Mutations in a nanobody against a Rufibacter DUF7674 protein

The nanobody covered a mostly helical surface of a DUF7674 domain-containing protein from Rufibacter, where aromatic and aliphatic side chains lay beside a pair of acidic residues. All structures and changes in binding described here were computed, and none was measured.

Target sequence: MINWEYYKKPNSIDKDKAIELITSSIPDLKKRWDIYKSKEYADYSTERNDYIDIGEVARYIVEKAKAKKTNGFTSFFDSVETVLANGDVDTINLLVVGLLEDIQNISSGEKDIDYHKDFDIWLRPKTKEAWEQIIQFWEGEH

Starting nanobody sequence: DVQLQESGGGLVQAGGSLRLSCAASGSLLDFFYTGWWRQAPGKEREFVARIKIGGSIKLADSVKGRFTISIDSAENTLALQMNRLKPEDTAVYYCFAMDFDIYWGQGTQVTVSS

In silico complex, binder last:
């Protein structure tokens, strides 16, 4: 008897694949990412920390939102949605706790951005759910 | 399973200072978030301060400039330094740590008298 569910189980996206998908979604972001990685991990024995590194992506997104240069955001947030739909647990947590929460936190320091609504048009279903859950966790009643 | 134990609560006059500590059975540097929530009588539990993995700090607006949060990695303790205390800071203060699960301490009472 063949277990069809076992053979049809999709491969989960790991953190390395997720970072590549997300950083490659906008060519300008990819350039910024490569520069960041080359500086951060040059000749120093710095231990890799994806939760720190993904902050550079979050800073990029908020800078572009502030400057109203959002033509890449559809591609970027579609890549985020793909990862949230297909990622392993560690990868989903990196995106939610690392990336999405960083975008909100950095945005909260910008007078011209309201993260409660200004990203809504790009948030696909899983991303929107995660986005709202982060807001509820820190700002909601408990 | 992570165990969190708060200490340092008590009674203090308005304008005074108090330092809360939280000891953890696991390394505090391995959590995605560590921090403090509080619950005043008759109110919902509210966020006070947290340290994110990587060191980023967030403070509630009501405590910015008055409270400081830190980790002593050598002692594996989380601290909340509370200065210029006000009666509205009266609450039970809970240490929390979060990875894929959320862990709460038992709470320590802080009472600020006018």
């Amino acid at each position: 008897m063949i277990n069809w569910e076992y053979y049809k189980k999709p491969n989960s996206i790991d953190k390395d694949k997720a970072i590549e998908l997300i950083t490659s979604s906008i060519p300008d972001l990819k350039k910024r990412w490569d520069i960041y990685k080359s500086k951060e991990y040059a000749d120093y024995s710095t231990e890799r920390n994806d939760y720190i590194d993904i902050g550079e992506v979050a800073r990029y997104i908020v800078e572009k939102a502030k400057a109203k240069k959002t033509n890449g955001f559809t591609s970027f947030f579609d890549s985020v949605e793909t990862v949230l739909a297909n990622g392993d647990v560690d990868t989903i947590n990196l995106l939610v706790v690392g990336l999405l929460e960083d975008i909100q936190n950095i945005s909260s320091g910008e007078k011209d951005i309201d993260y409660h609504k200004d990203f809504d048009i790009w948030l696909r279903p899983k991303t929107k759910e995660a986005w709202e859950q982060i807001i509820q966790f820190w700002e909601g009643e408990h | 399973d992570v165990q969190l134990q708060e200490s340092g609560g008590g009674l203090v006059q308005a304008g005074g200072s108090l330092r809360l500590s939280c000891a953890a059975s696991g390394s505090l540097l391995d959590f995605f978030y560590t921090g403090w929530w509080r619950q005043a009588p008759g109110k919902e539990r509210e966020f006070v301060a947290r340290i994110k993995i990587g060191g980023s700090i967030k403070l509630a607006d009501s405590v910015k400039g008055r409270f400081t949060i830190s980790i002593d990695s050598a002692e594996n303790t989380l601290a909340l330094q509370m200065n210029r205390l006000k009666p509205e800071d009266t609450a039970v203060y809970y240490c929390f740590a979060m990875d894929f699960d959320i862990y709460w301490g038992q709470g320590t009472q802080v009472t600020v008298s006018s």

Residues are numbered sequentially along each chain, not by an antibody scheme. All mutations were in the binder, and each trial was compared with the parent sequence, the best design up to that point.

Modelling suggested that K52Y and K58L, both in CDR2, left affinity far lower than before. Binder K52 had formed salt bridges with target E101 and D102 and a hydrogen bond to the V97 backbone, while binder K58 only grazed target N105. The variant could not be placed reliably. Losing the charge at position 52 was the likelier cause, though the mutations were not separated.

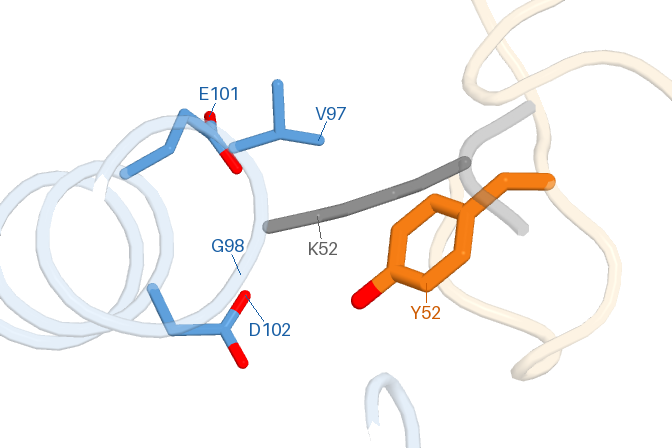
K52Y laid onto the parent's pose near target V97, E101 and D102, with the old side chain gray, the new one orange and target residues blue. The close-ups each come from a single predicted structure, whose polar contacts are dashed; the text follows the consensus of the predictions, so the two can differ.

When F32Y and Y33F in CDR1 and S56E in CDR2 were introduced, the predicted complex was about as tight as before. Binder Y32 gained a hydrogen bond to target Y51 but stopped packing against N93, and binder E56 hydrogen-bonded to target N105. The ring at position 33 still lay against target V97, E101 and W138 without its hydroxyl. Gains and losses may have cancelled, and the parent sequence was retained.

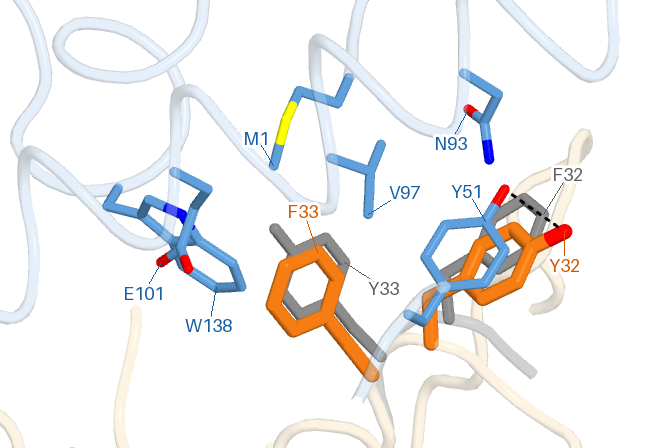
Y33F and F32Y with target Y51, N93, V97, E101 and W138.

The binder with F32M, R50P and F96S was a far weaker predicted hit than the parent sequence. Binder R50 in CDR2 had paired with target E101 and, like F96 in CDR3, rested against target W138. Binder F32 had covered target Y51, N93 and V97. No dependable pose emerged, plausibly because both charge pairing and packing were removed, and proline could also have distorted the strand.

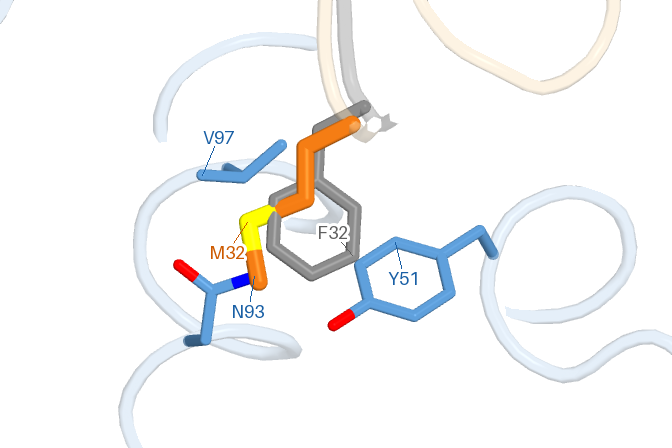
F32M laid onto the parent's pose beside target Y51, N93 and V97.

Carrying F32I and F100L, the binder formed a stronger predicted interaction than the parent sequence did. Binder I32 kept target Y51 and V97 but released N93. In CDR3, L100 stayed on target N93 and exchanged V89 for D90. Binder R50 also traded its salt bridge with target E101 for a hydrogen bond to N105. Smaller aliphatic side chains may have fitted this helical face better than rings, and both mutations were carried forward.

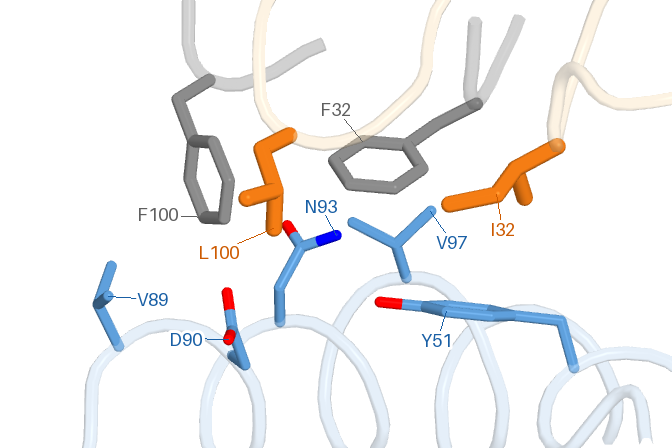
F100L and F32I with target Y51, V89, D90, N93 and V97.

I32Q, Y33G and R50F left the nanobody a far weaker binder in the prediction, with no settled pose. Binder I32 had packed against target Y51 and V97, while binder Y33 and R50 both touched target W138 and hydrogen-bonded to N105. Glutamine made a hydrophobic contact polar, glycine removed a side chain, and phenylalanine lacked arginine's hydrogen-bond donors, so any of them could have contributed.

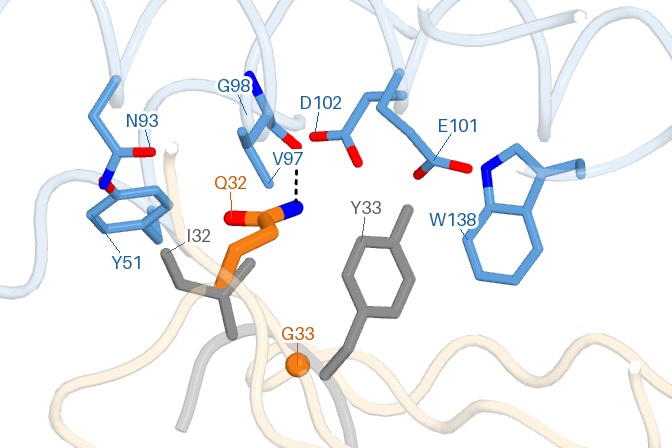
I32Q and Y33G with target Y51, V97, E101 and W138.

I53L and F96L, when placed in the parent sequence, shifted computed binding unfavorably. Position 53 in CDR2 only skimmed target N49, Y51 and I52 with either side chain. Binder F96 had packed against target W138, whereas L96 merely brushed target F137. The lost aromatic contact seemed the likelier cause, and the return of binder R50's salt bridge to target E101 did not compensate.

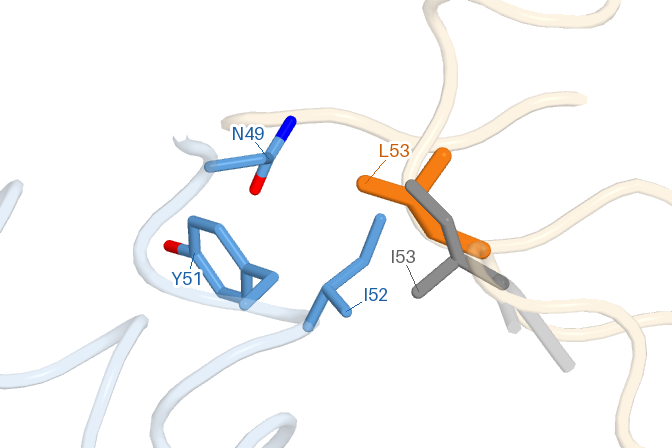
I53L beside target N49, Y51 and I52.

Modelling suggested that K52Y with I102Y left affinity far lower than before. Binder K52 had held target D102 and the V97 backbone, and binder I102 in CDR3 had leaned on target F137. Neither variant containing K52Y gave a reliable pose, which pointed to a need for lysine's positive charge at this acidic patch.

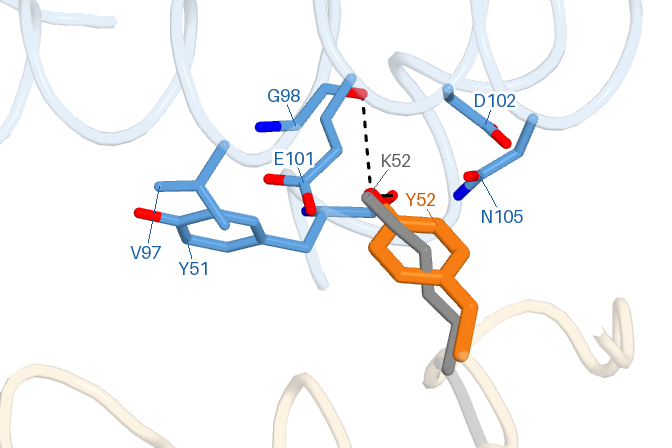
K52Y with target V97, G98, E101, D102 and N105.

When G54W and L100H were introduced, the predicted complex was far weaker and its arrangement uncertain. Binder G54 in CDR2 had sat just within reach of target I52, and binder L100 had packed against target D90 and N93. There may have been no room for tryptophan, and histidine may have been too polar to replace leucine.

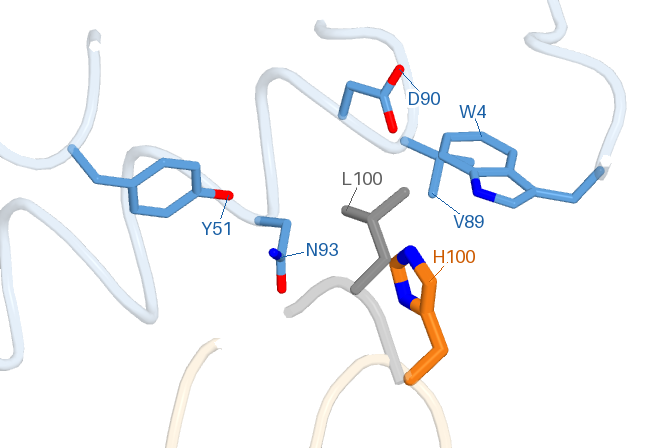
L100H with target V89, D90 and N93.

The binder with Y33K and D99V was a much weaker predicted hit than the parent sequence. Binder Y33 had spanned target V97, E101 and W138, while D99 in CDR3 scarcely met target N93. No trustworthy pose remained. Despite the acid nearby, lysine was probably a poor match for the valine and tryptophan flanking position 33.

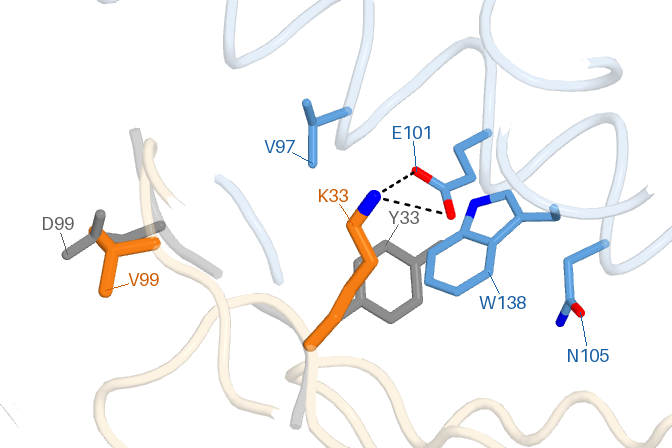
Y33K and D99V with target V97, E101, N105 and W138.

Carrying G54V and D99L, the binder formed a far weaker modelled interaction than the parent sequence and had no well-defined pose. Binder G54 and D99 had made only glancing contact with target I52 and N93 respectively, so lost contacts did not explain the result. Either might have maintained the shape of its loop, since glycine and aspartate both suit tight turns.

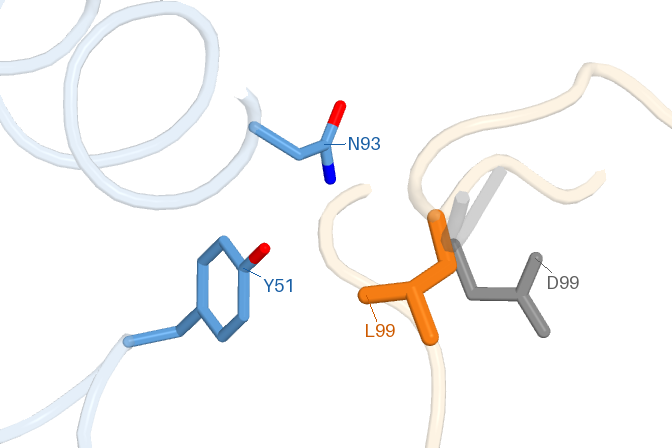
D99L laid onto the parent's pose near target Y51 and N93.

D30S and I53V left the nanobody a stronger predicted binder. Position 30 in CDR1 had no lasting target contact before or after. The shorter binder V53 packed against target I52, which isoleucine had only skimmed. Binder R50 regained its salt bridge to target E101, while binder M98 left target F137. Valine may have let CDR2 settle closer, and removing a negative charge may have suited the acidic target. Both mutations were kept.

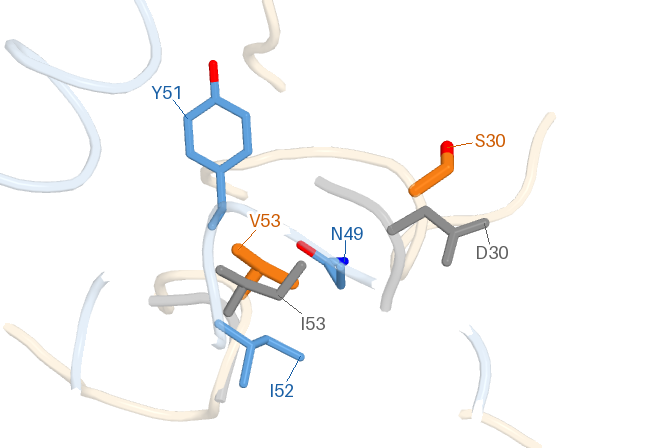
I53V and D30S with target N49, Y51 and I52.

G54A and S56A, when placed in the parent sequence, shifted predicted binding sharply for the worse. Binder A54 now packed against target I52, but A56 lost serine's light touch on target N105, and binder K52 lost a salt bridge to target E101. Even a methyl group at position 54 may have displaced CDR2. That would fit the valine and tryptophan variants, although none changed the glycine alone.

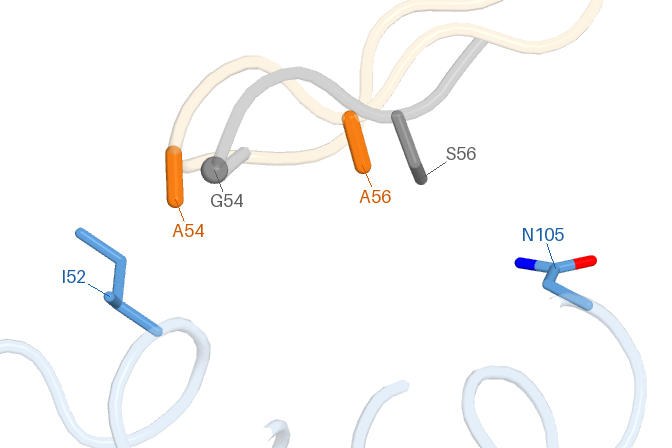
G54A and S56A with target I52 and N105.

Modelling suggested that Y33L, I57L and I102L left affinity higher than before. Binder L33 gave up tyrosine's hydrogen bonds to target E101 and the V97 backbone but still packed against V97 and W138, implying that hydrophobic contact mattered most there. In CDR2, L57 made a backbone hydrogen bond to target N105, where I57 had lacked steady contact, while binder L102 eased away from target F137. Binder K58 also settled against target N105, and framework R45 gained a backbone hydrogen bond with target H142. The mutations were carried forward together, their separate contributions unknown.

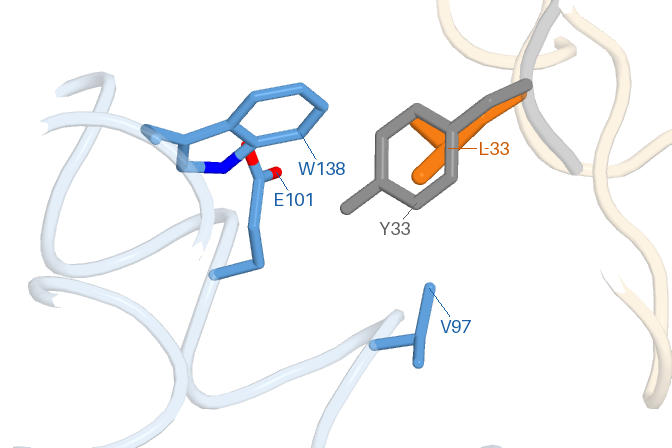
Y33L with target V97, E101 and W138.

When R50Q, L100N and L102I were introduced, the computed complex was far weaker, with no reliable pose. L102I restored a residue that earlier parents had tolerated, so the other mutations were more suspect. Glutamine could not reproduce binder R50's salt bridge to target E101, and asparagine put a polar amide where binder L100 had packed against target N93.

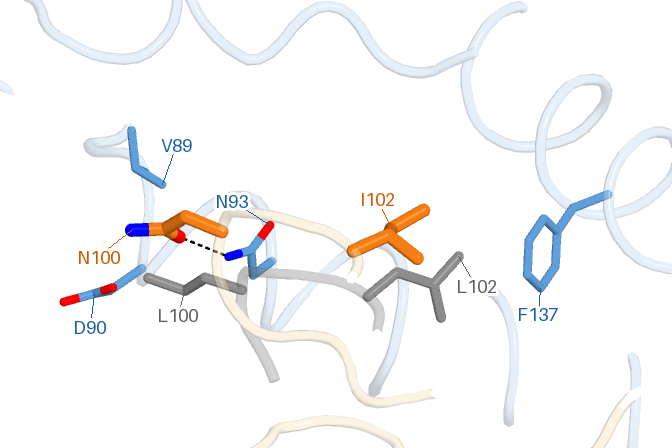
L100N and L102I with target V89, D90, N93 and F137.

The binder with L57S, F96D and L102A was a far weaker predicted hit than the parent sequence and could not be positioned with confidence. Binder L57 had reached target N105 through its backbone, which serine could in principle also do, and binder L102 had hardly met target F137. Replacing binder F96 with a carboxylate beside target W138 seemed the most damaging change.

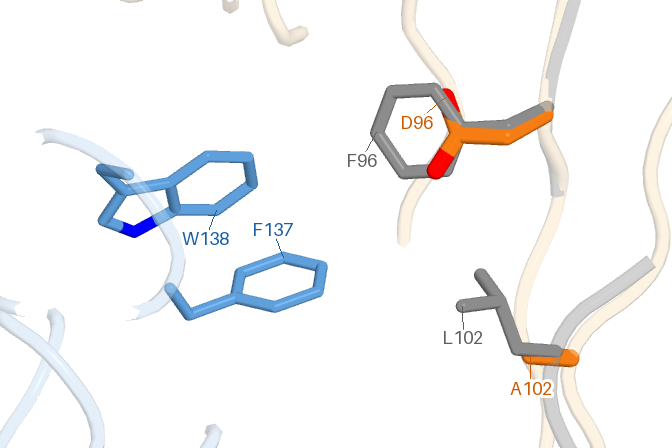
F96D and L102A laid onto the parent's pose beside target F137 and W138.

Carrying K52G, F96D and L100R, the binder formed a far weaker predicted interaction than the parent sequence. Binder K52 had paired with target E101 and D102 and hydrogen-bonded to the backbone of V97 and G98. Binder F96 and L100 had rested on target W138 and N93 respectively. With all these sites altered and no clear pose, the loss could not be assigned to one mutation.

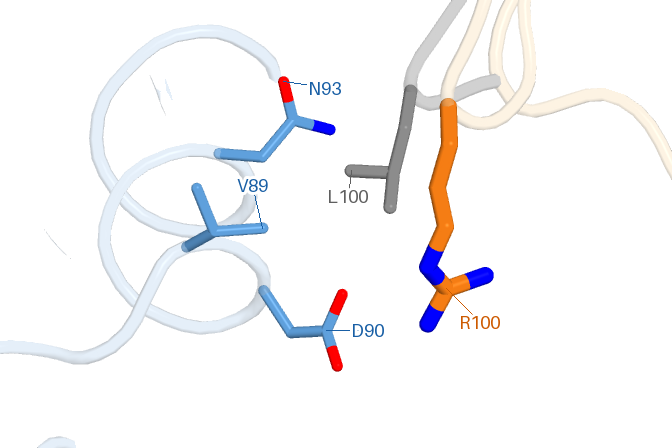
L100R laid onto the parent's pose near target V89, D90 and N93.

I32M and S56R left the nanobody a far weaker binder in the prediction. Binder M32 lost isoleucine's hold on target Y51. Binder S56 had only brushed target D102, whereas R56 packed against target I106 and brought its charge close to target R59. The backbone hydrogen bonds to target N105 and H142 also disappeared. Repulsion and lost packing may both have unsettled the interface.

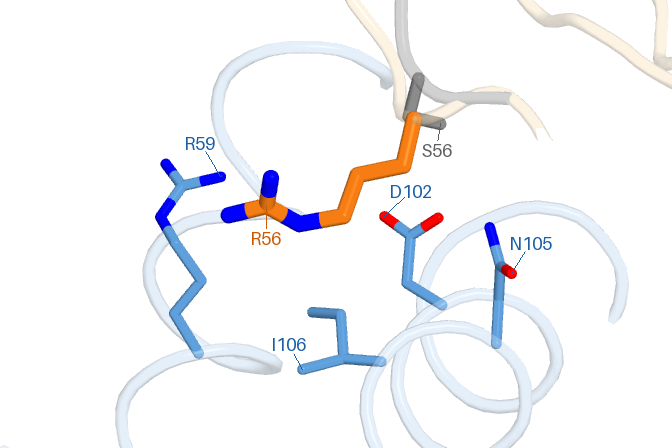
S56R with target R59, D102, N105 and I106.

The best design carried D30S, F32I, Y33L, I53V, I57L, F100L and I102L. It was predicted to bind far better than the starting nanobody, with a confidently modelled interface.

Final sequence: DVQLQESGGGLVQAGGSLRLSCAASGSLLSFILTGWWRQAPGKEREFVARIKVGGSLKLADSVKGRFTISIDSAENTLALQMNRLKPEDTAVYYCFAMDLDLYWGQGTQVTVSS

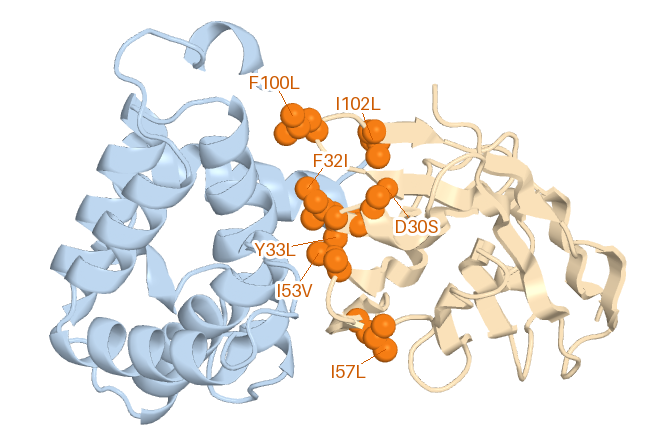
The whole final complex, with the target pale blue, the binder pale orange and side chains that differ from the start as orange spheres.

Because mutations always came in groups, the preferences at single positions remained inferences. The predictions favored positive side chains at binder R50 and K52, facing target E101 and D102, and an aromatic F96 joining framework W37 and F47 around target W138. Around this core they favored branched aliphatic residues: binder I32 on target Y51, binder L33 on target V97 and W138, binder V53 on target I52, and binder L100 on target N93. Backbone hydrogen bonds from binder L57 and R45 reached target N105 and H142 respectively.

The predictions also favored leaving binder G54 and, less clearly, D99 unchanged despite their slight contacts. They argued against removing the charge at binder position 50 or 52, losing the ring at 96, placing glycine or lysine at 33, using methionine or glutamine at 32, making 100 polar or charged, and putting arginine at 56 near target R59.